The target is a DUF2000 domain-containing protein.

Target sequence: MEKKCVIVIDSELPTGLIANTAAVLALTLGNRIKDIIGPNVIDGDGNIHEGITTIPFPILKSKEVNIKELRNIIGSEYPDLYLVDFSNAAQTTKNYDDYTHKIAQYTTNELKYLGIAVYGDKKKINKLTGNLPLLR

Starting nanobody (VHH), numbered sequentially along the chain: QVQLQESGGGLVQAGGSLRLSCTTSGFEGIIEGMSWFRQAPGEEREFVGRILLASGSAHYADSVKGRFTISRDNAKNTFYLQMNSLKTEDTAVYYCAARDYDFVELYWGQGTQVTVSS

This is the structural model for those sequences.
């Protein structure tokens, strides 16, 4: 089974928030997916460089309302895909305890999603996200 | 160490009912939910439904809504798929699957065959 990862981000966010959202989503993926970070590498001078992702992370764009719909479909009908989201509950809180309390007060549909990351079967991910454009 | 075991499959006439069981053991964390999938010969594995453990909310594929119900027995670590008004199209190997809270991939059972005859 061939695996794929995509990140989908709200294109209406300011550039800094787009970058931060992608970084936060990628950090979770890096911690959770076995072997996604490659070994250290050595350049032509013998200097060691830290390993980085072994797979592409294309960043796709959409609008918040469509990201919410996509998130809900994946969570409901694709439990075999790994899903990470980043929402207003996280963005508007200063620490993880506050985030935990705030998110518990929302239903899944009430959240405002800045972005999601999806990892798993390439065919399923292409079906779900293949019509979304790259973020430019 | 983590084990999921399906049982209760068999041969049933169209329009009949069958109840599948999934027994779980060896999970080290909190199971978020239990999912049922099925696979007919020559087809890809298809989502059937899922129950979330905290809320008890269930979601079903359109093809089985109103006919299939997922439930659980908390005391026995057992989940059920009640299948009513069965159709020949429901013929498949049925799998239960769950994710340990800290694990990316689903754990899968070995499957149980359901055959619906006309």
């Amino acid at each position: 089974m061939e695996k794929k990862c995509v990140i989908v981000i709200d294109s209406e966010l300011p550039t800094g928030l787009i970058a931060n959202t992608a970084a936060v989503l990628a950090l979770t993926l890096g911690n959770r997916i076995k072997d996604i970070i490659g070994p250290n590498v050595i350049d032509g001078d013998g200097n060691i460089h830290e390993g980085i992702t072994t797979i592409p992370f294309p960043i796709l764009k959409s609008k918040e309302v469509n990201i919410k719909e996509l998130r809900n479909i994946i969570g409901s009908e694709y439990p075999d895909l790994y899903l990470v989201d980043f929402s207003n509950a996280a963005q508007t809180t200063k620490n993880y305890d506050d985030y935990t309390h705030k998110i518990a007060q929302y239903t899944t549909n009430e959240l405002k999603y800045l972005g999601i990351a999806v990892y798993g079967d390439k065919k399923k991910i292409n079906k779900l996200t293949g019509n979304l454009p790259l973020l430019r | 160490q983590v084990q999921l075991q399906e049982s209760g499959g068999g041969l049933v006439q169209a329009g009949g009912s069958l109840r599948l069981s999934c027994t779980t053991s060896g999970f080290e964390g909190i199971i978020e939910g239990m999912s049922w999938f099925r696979q007919a010969p020559g087809e890809e594995r298809e989502f059937v439904g899922r129950i979330l453990l905290a809320s008890g909310s269930a979601h079903y594929a359109d093809s089985v809504k109103g006919r299939f119900t997922i439930s659980r027995d908390n005391a026995k670590n057992t989940f059920y798929l009640q299948m009513n008004s069965l159709k020949t199209e429901d013929t498949a190997v049925y799998y239960c699957a769950a994710r340990d809270y800290d694990f990316v991939e689903l754990y899968w059972g070995q499957g149980t065959q359901v055959t619906v005859s006309s």

All structures and binding outcomes here are predicted by a model, and none is measured in an experiment.

## Trial 1: Y101S

Q: What happens when Y101, in the binder's CDR3, becomes serine?

A: Y101S is expected to reduce affinity sharply. The tyrosine only grazes the target's R32, yet without it the model finds no reliable binding pose. So faint a contact does not explain so large a loss. The starting design is kept.

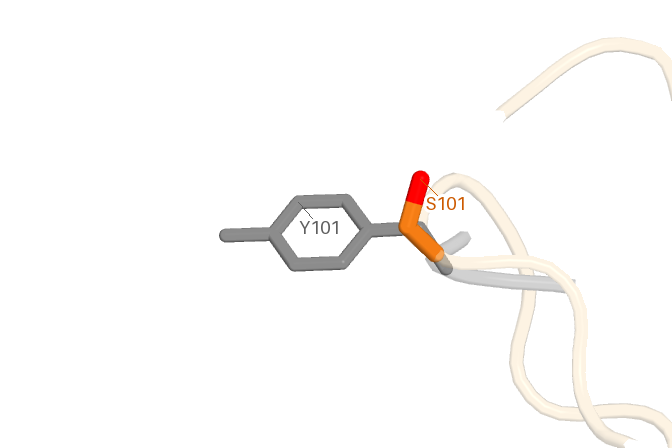
Y101S is laid onto the earlier design's pose, with the old side chain gray and the new one orange; target residues, blue in the close-ups, are too distant to be drawn here. In every panel, a dashed line is a polar contact in that particular model; some don't hold up in repeat predictions, and the text doesn't count them.

## Trial 2: L106S

Q: How does the design respond to serine in place of L106 in CDR3?

A: A large drop in affinity is expected, so L106 stays. The leucine rests against the target's P79 and D80, and the serine variant cannot be placed with confidence. A small polar side chain probably cannot replace leucine's nonpolar contact with the proline ring.

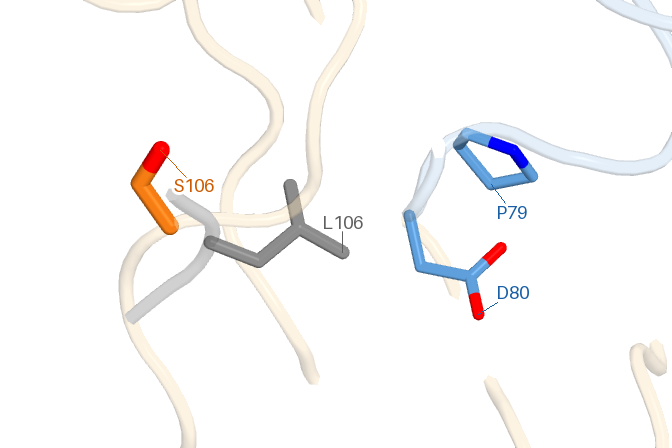
L106S is laid onto the earlier design's pose, beside target residues P79 and D80.

## Trial 3: D102A

Q: What does changing the binder's D102, also in CDR3, to alanine do?

A: This mutation is expected to reduce affinity and is set aside. D102 makes a backbone hydrogen bond to the target's R32, while the alanine variant has no dependable pose. Alanine has the same backbone groups, so the effect may be indirect, perhaps through a polar side chain helping to shape the loop.

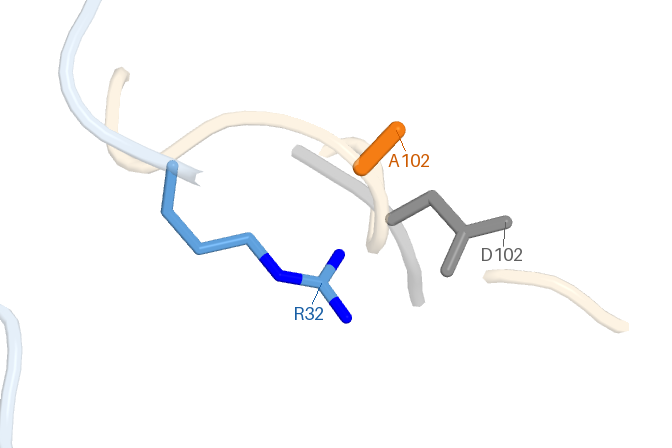
D102A is shown with target residue R32.

## Trial 4: D102E

Q: And if D102 becomes glutamate?

A: Expected affinity is essentially unchanged, and D102 is retained. The backbone hydrogen bond to the target's R32 gives way to a glancing contact. That bond therefore seems dispensable, at least when the side chain remains polar.

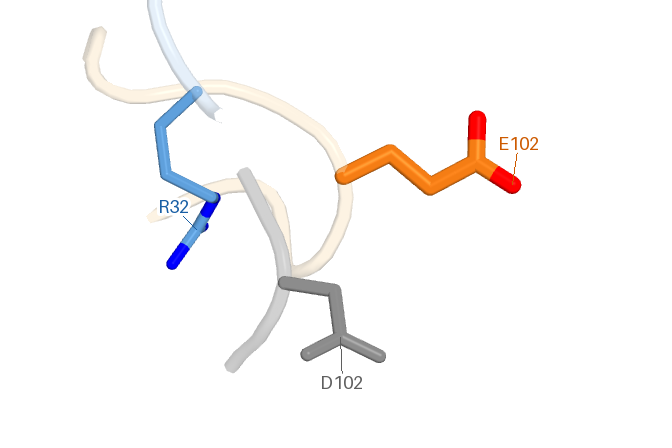
D102E appears beside target residue R32.

## Trial 5: E105L

Q: What follows from replacing E105 in CDR3 with leucine?

A: E105L is expected to reduce affinity greatly and is not kept. The glutamate forms a salt bridge with the target's K3, and with leucine the model cannot settle on a pose. The likely reason is that an uncharged side chain offers the positive lysine no partner.

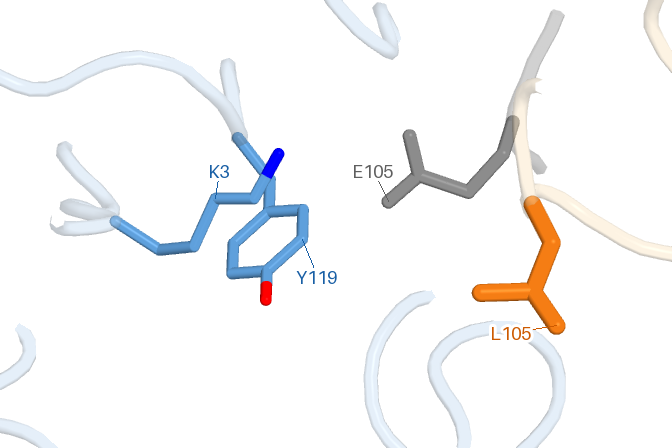
E105L is shown with target residues K3 and Y119.

## Trial 6: F103S

Q: How does serine compare with phenylalanine at position 103 of CDR3?

A: Serine is expected to enhance affinity, and F103S becomes part of the best design so far. Both residues merely brush the target's R32, so the contacts do not explain the gain. Possibly the loop is better off without a large hydrophobic ring that finds little to cover on the target.

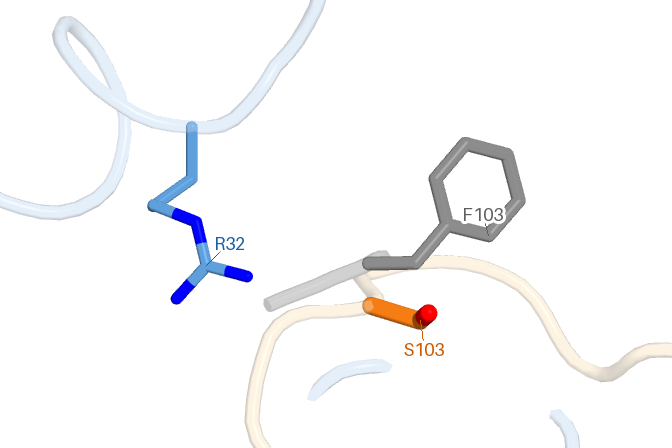
F103S appears next to target residue R32.

## Trial 7: Y101S

Q: With F103S in place, what is the effect of Y101S?

A: Predicted affinity stays about level, so the mutation is not adopted. Where the tyrosine grazes the target's R32, S101 makes a backbone hydrogen bond to it, and the binder's R50 gains contact with the target's P79. These additions bring no clear benefit. Still, the heavy penalty of trial 1 is gone, and F103S is the only difference between the two backgrounds.

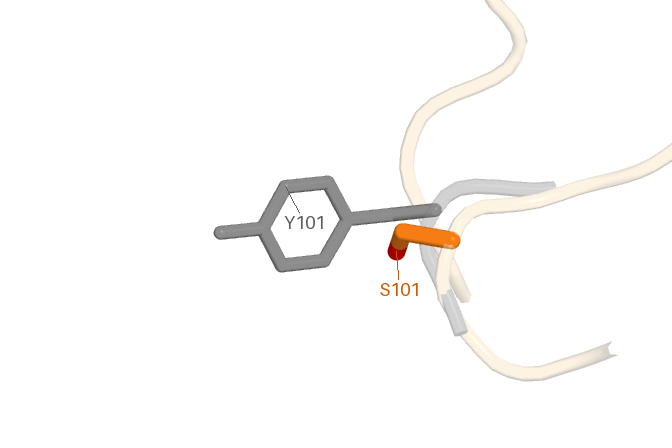
Y101S is shown with no target residue near enough to be drawn.

## Trial 8: G33H

Q: What happens when G33, in the binder's CDR1, becomes histidine?

A: G33H is expected to enhance affinity and is carried forward with F103S. Glycine has no lasting contact with the target, whereas histidine lies against the target's P79, plausibly filling empty space beside the proline. The binder's R50 also comes to rest on P79, although the same contact brings no clear gain in trial 7.

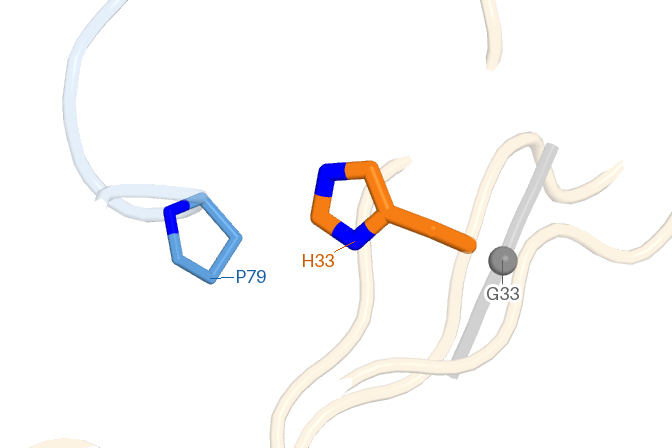
G33H is shown with target residue P79.

## Trial 9: R99W

Q: How does the design fare with tryptophan in place of R99 in CDR3?

A: Affinity is expected to fall steeply, and R99 stays. In the best design so far, the arginine hydrogen bonds to the backbone of the target's L81. The tryptophan variant yields no trustworthy pose. A long, flexible arginine can reach a backbone carbonyl where a rigid, bulky ring probably cannot.

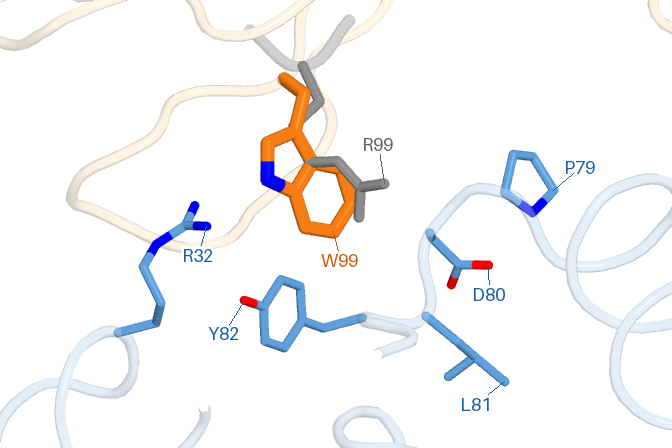
R99W appears among target residues R32, P79, D80, L81 and Y82.

## Trial 10: R50G

Q: What comes of changing R50, in the binder's CDR2, to glycine?

A: The change is expected to reduce affinity severely and is dropped. R50 both hydrogen bonds to the backbone of the target's G75 and leans on its P79. Glycine has no side chain for either job, which may be why the model can no longer place the binder reliably.

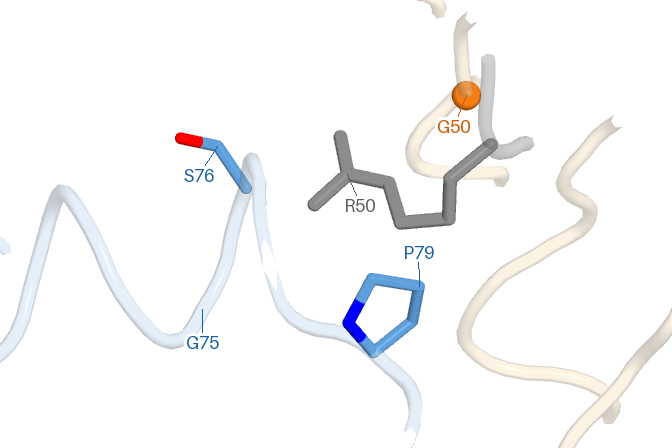
R50G is shown with target residues G75, S76 and P79.

## Trial 11: Y101S

Q: What does Y101S do in a design carrying both G33H and F103S?

A: Here it is expected to enhance affinity, and it joins the best design so far. Tyrosine and serine each make a backbone hydrogen bond to the target's R32 in this background, and the binder's D102 loses its own bond to R32 after the change. The contacts thus leave the gain unexplained. One mutation has now been harmful, neutral and helpful in the predictions, which suggests that its effect depends on how the surrounding loops sit.

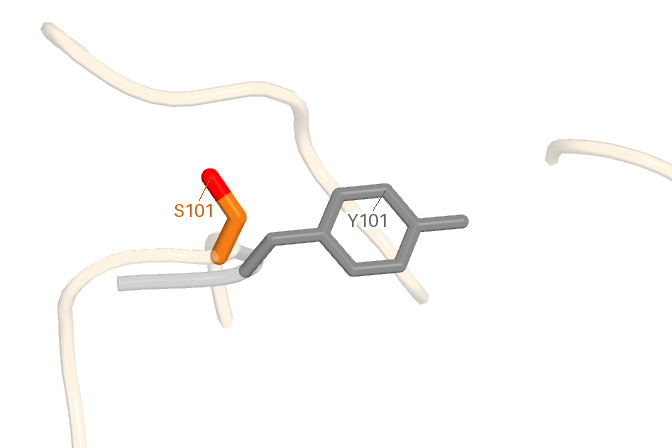
Y101S is seen in close-up, with no target residue within drawing range.

## Trial 12: R50T

Q: How does threonine compare with arginine at the binder's position 50?

A: Threonine is expected to reduce affinity by a wide margin, so R50 remains. T50 still touches the target's P79, but the hydrogen bond to the G75 backbone disappears. The binder's H59 also loses both its hydrogen bond and its packing with the target's E77. Arginine appears to secure a neighboring contact as well as its own.

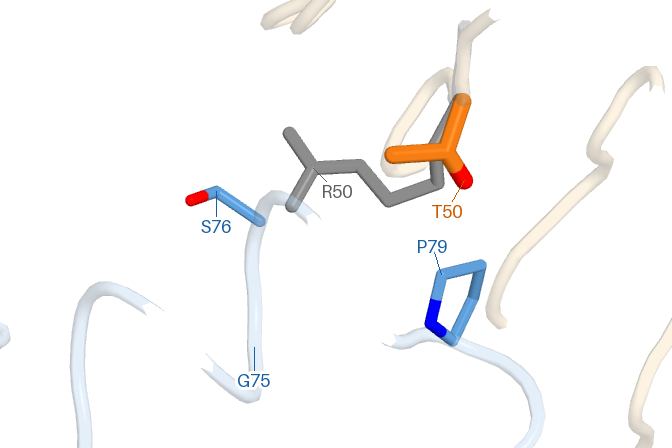
R50T appears with target residues G75, S76 and P79.

## Trial 13: H33Y

Q: What if H33 in CDR1 is exchanged for tyrosine?

A: A major loss of affinity is expected, and H33 is kept. Histidine sits against the target's P79, while the tyrosine variant has no convincing pose. Since histidine outperforms both glycine and tyrosine, the space may suit a small ring and be too tight for a longer one.

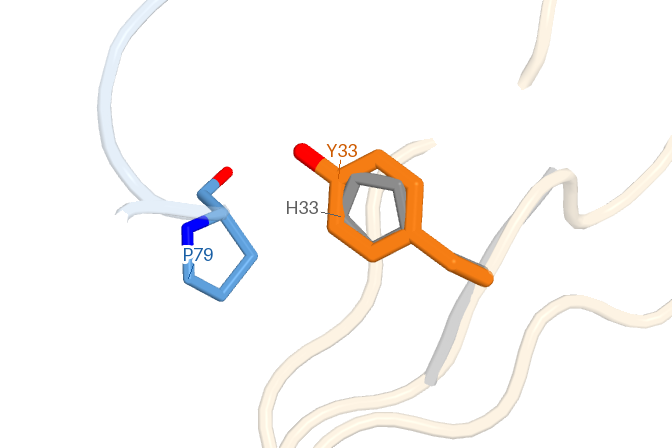
H33Y is laid onto the earlier design's pose, next to target residue P79.

## Trial 14: V104K

Q: What is the effect of lysine in place of V104 in CDR3?

A: V104K is expected to reduce affinity drastically and is discarded. The valine nestles among the target's R32, I33, Y82 and Y119, and with lysine the binder's placement becomes uncertain. A long, charged side chain probably suits this largely nonpolar patch poorly, especially beside the positive R32.

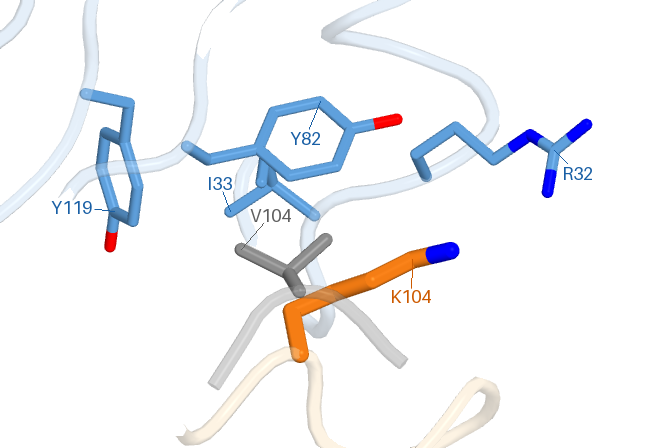
V104K is shown with target residues R32, I33, Y82 and Y119.

## Trial 15: V104M

Q: And if V104 becomes methionine?

A: Methionine, too, is expected to reduce affinity greatly, so V104 stays. Valine's fit against the target's R32, I33, Y82 and Y119 gives way to a complex the model cannot resolve with confidence. Methionine is nonpolar, so hydrophobicity alone seems insufficient. Both replacements are longer than valine, pointing to a need for a compact shape.

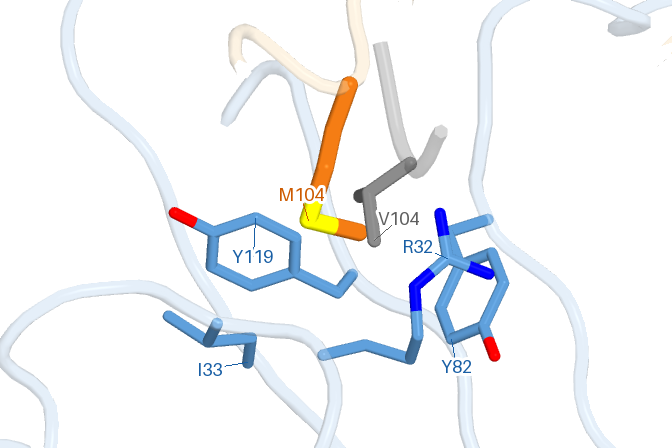
V104M appears among target residues R32, I33, Y82 and Y119.

## Trial 16: D102S

Q: What happens when D102 becomes serine in the best design so far?

A: No appreciable change in affinity is expected, and D102 is left in place. In this background the aspartate only skims the target's R32, and serine does the same. The negative charge seems unnecessary here.

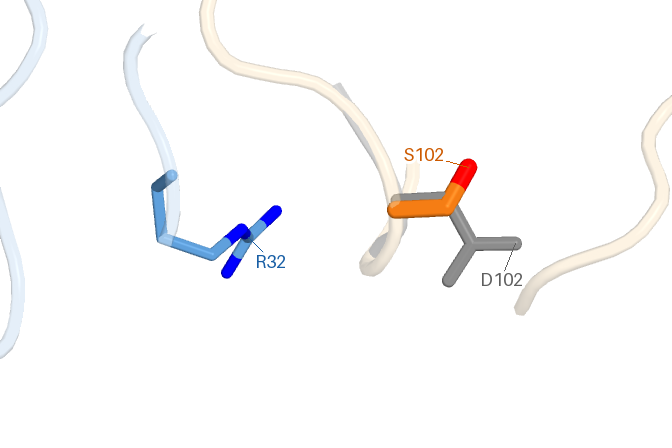
D102S is shown beside target residue R32.

## Trial 17: E105D

Q: How does the design respond when E105 in CDR3 becomes aspartate?

A: Affinity is expected to hold roughly steady, and E105 is retained. Both acids form the salt bridge with the target's K3. Taken with E105L, this suggests that the negative charge matters more than the exact length of the side chain.

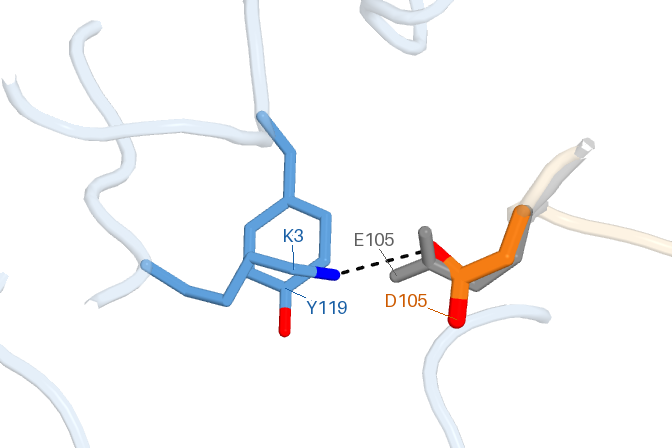
E105D appears with target residues K3 and Y119.

## Trial 18: R50L

Q: What does leucine do in place of R50 in CDR2?

A: R50L is expected to reduce affinity sharply and is not adopted. Leucine lies against the target's S76 and P79 but lacks arginine's hydrogen bond to the G75 backbone. As with threonine, the binder's H59 loses its hydrogen bond and packing with the target's E77. All three replacements point the same way: this position probably needs arginine's long reach and hydrogen bond donors.

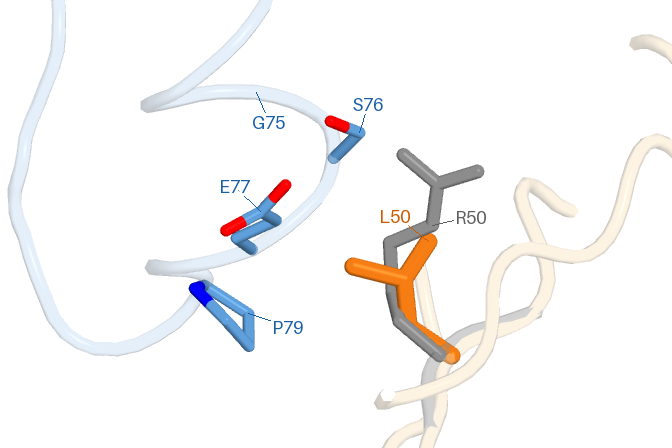
R50L is shown with target residues G75, S76, E77 and P79.

## The overall best design

The best design carries G33H, Y101S and F103S. It has a confidently modelled interface and is expected to bind far more strongly than the starting nanobody.

Final sequence: QVQLQESGGGLVQAGGSLRLSCTTSGFEGIIEHMSWFRQAPGEEREFVGRILLASGSAHYADSVKGRFTISRDNAKNTFYLQMNSLKTEDTAVYYCAARDSDSVELYWGQGTQVTVSS

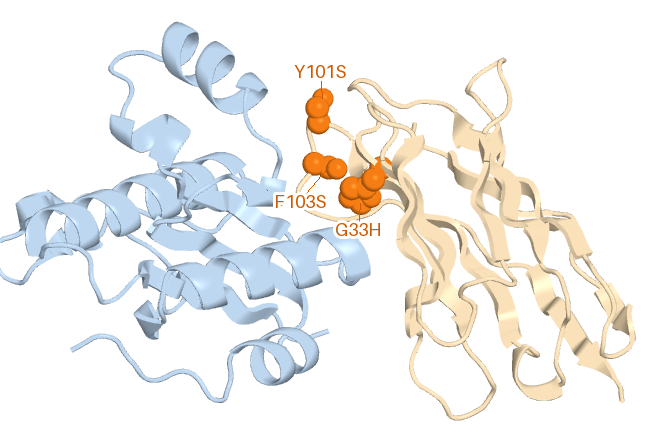
The whole final complex is shown with the target pale blue, the binder pale orange and the side chains that differ from the start as orange spheres.

## What this target wants from a binder

The predictions favor a binder that surrounds P79 in the target's loop. The binder's H33, S35, F37, F47, R50 and L106 all touch this proline, with F37 and L106 also meeting the target's D80. Histidine is preferred to glycine or tyrosine at binder position 33, and leucine to serine at 106.

Around that core, the predictions favor specific polar partners. The binder's R50 hydrogen bonds to the target's backbone at G75, and R99 does so at P79 and L81. Neither arginine tolerates the replacements tried. Position 105 calls for an acid, of either length, opposite the target's K3. The binder's H59 and E44 pair with the target's E77 and K123, respectively, though no trial mutates them.

In CDR3, the predictions favor a compact valine at 104 against the target's R32, I33, Y82 and Y119. Serine is preferred at 103, and at 101 once H33 and S103 are both present. Position 102 accepts the polar residues tried, whereas alanine lowers predicted affinity in the starting design.

The changes to avoid, by these predictions, are losing either arginine, removing the charge at 105, lengthening the side chain at 104, and crowding or uncovering the target's P79.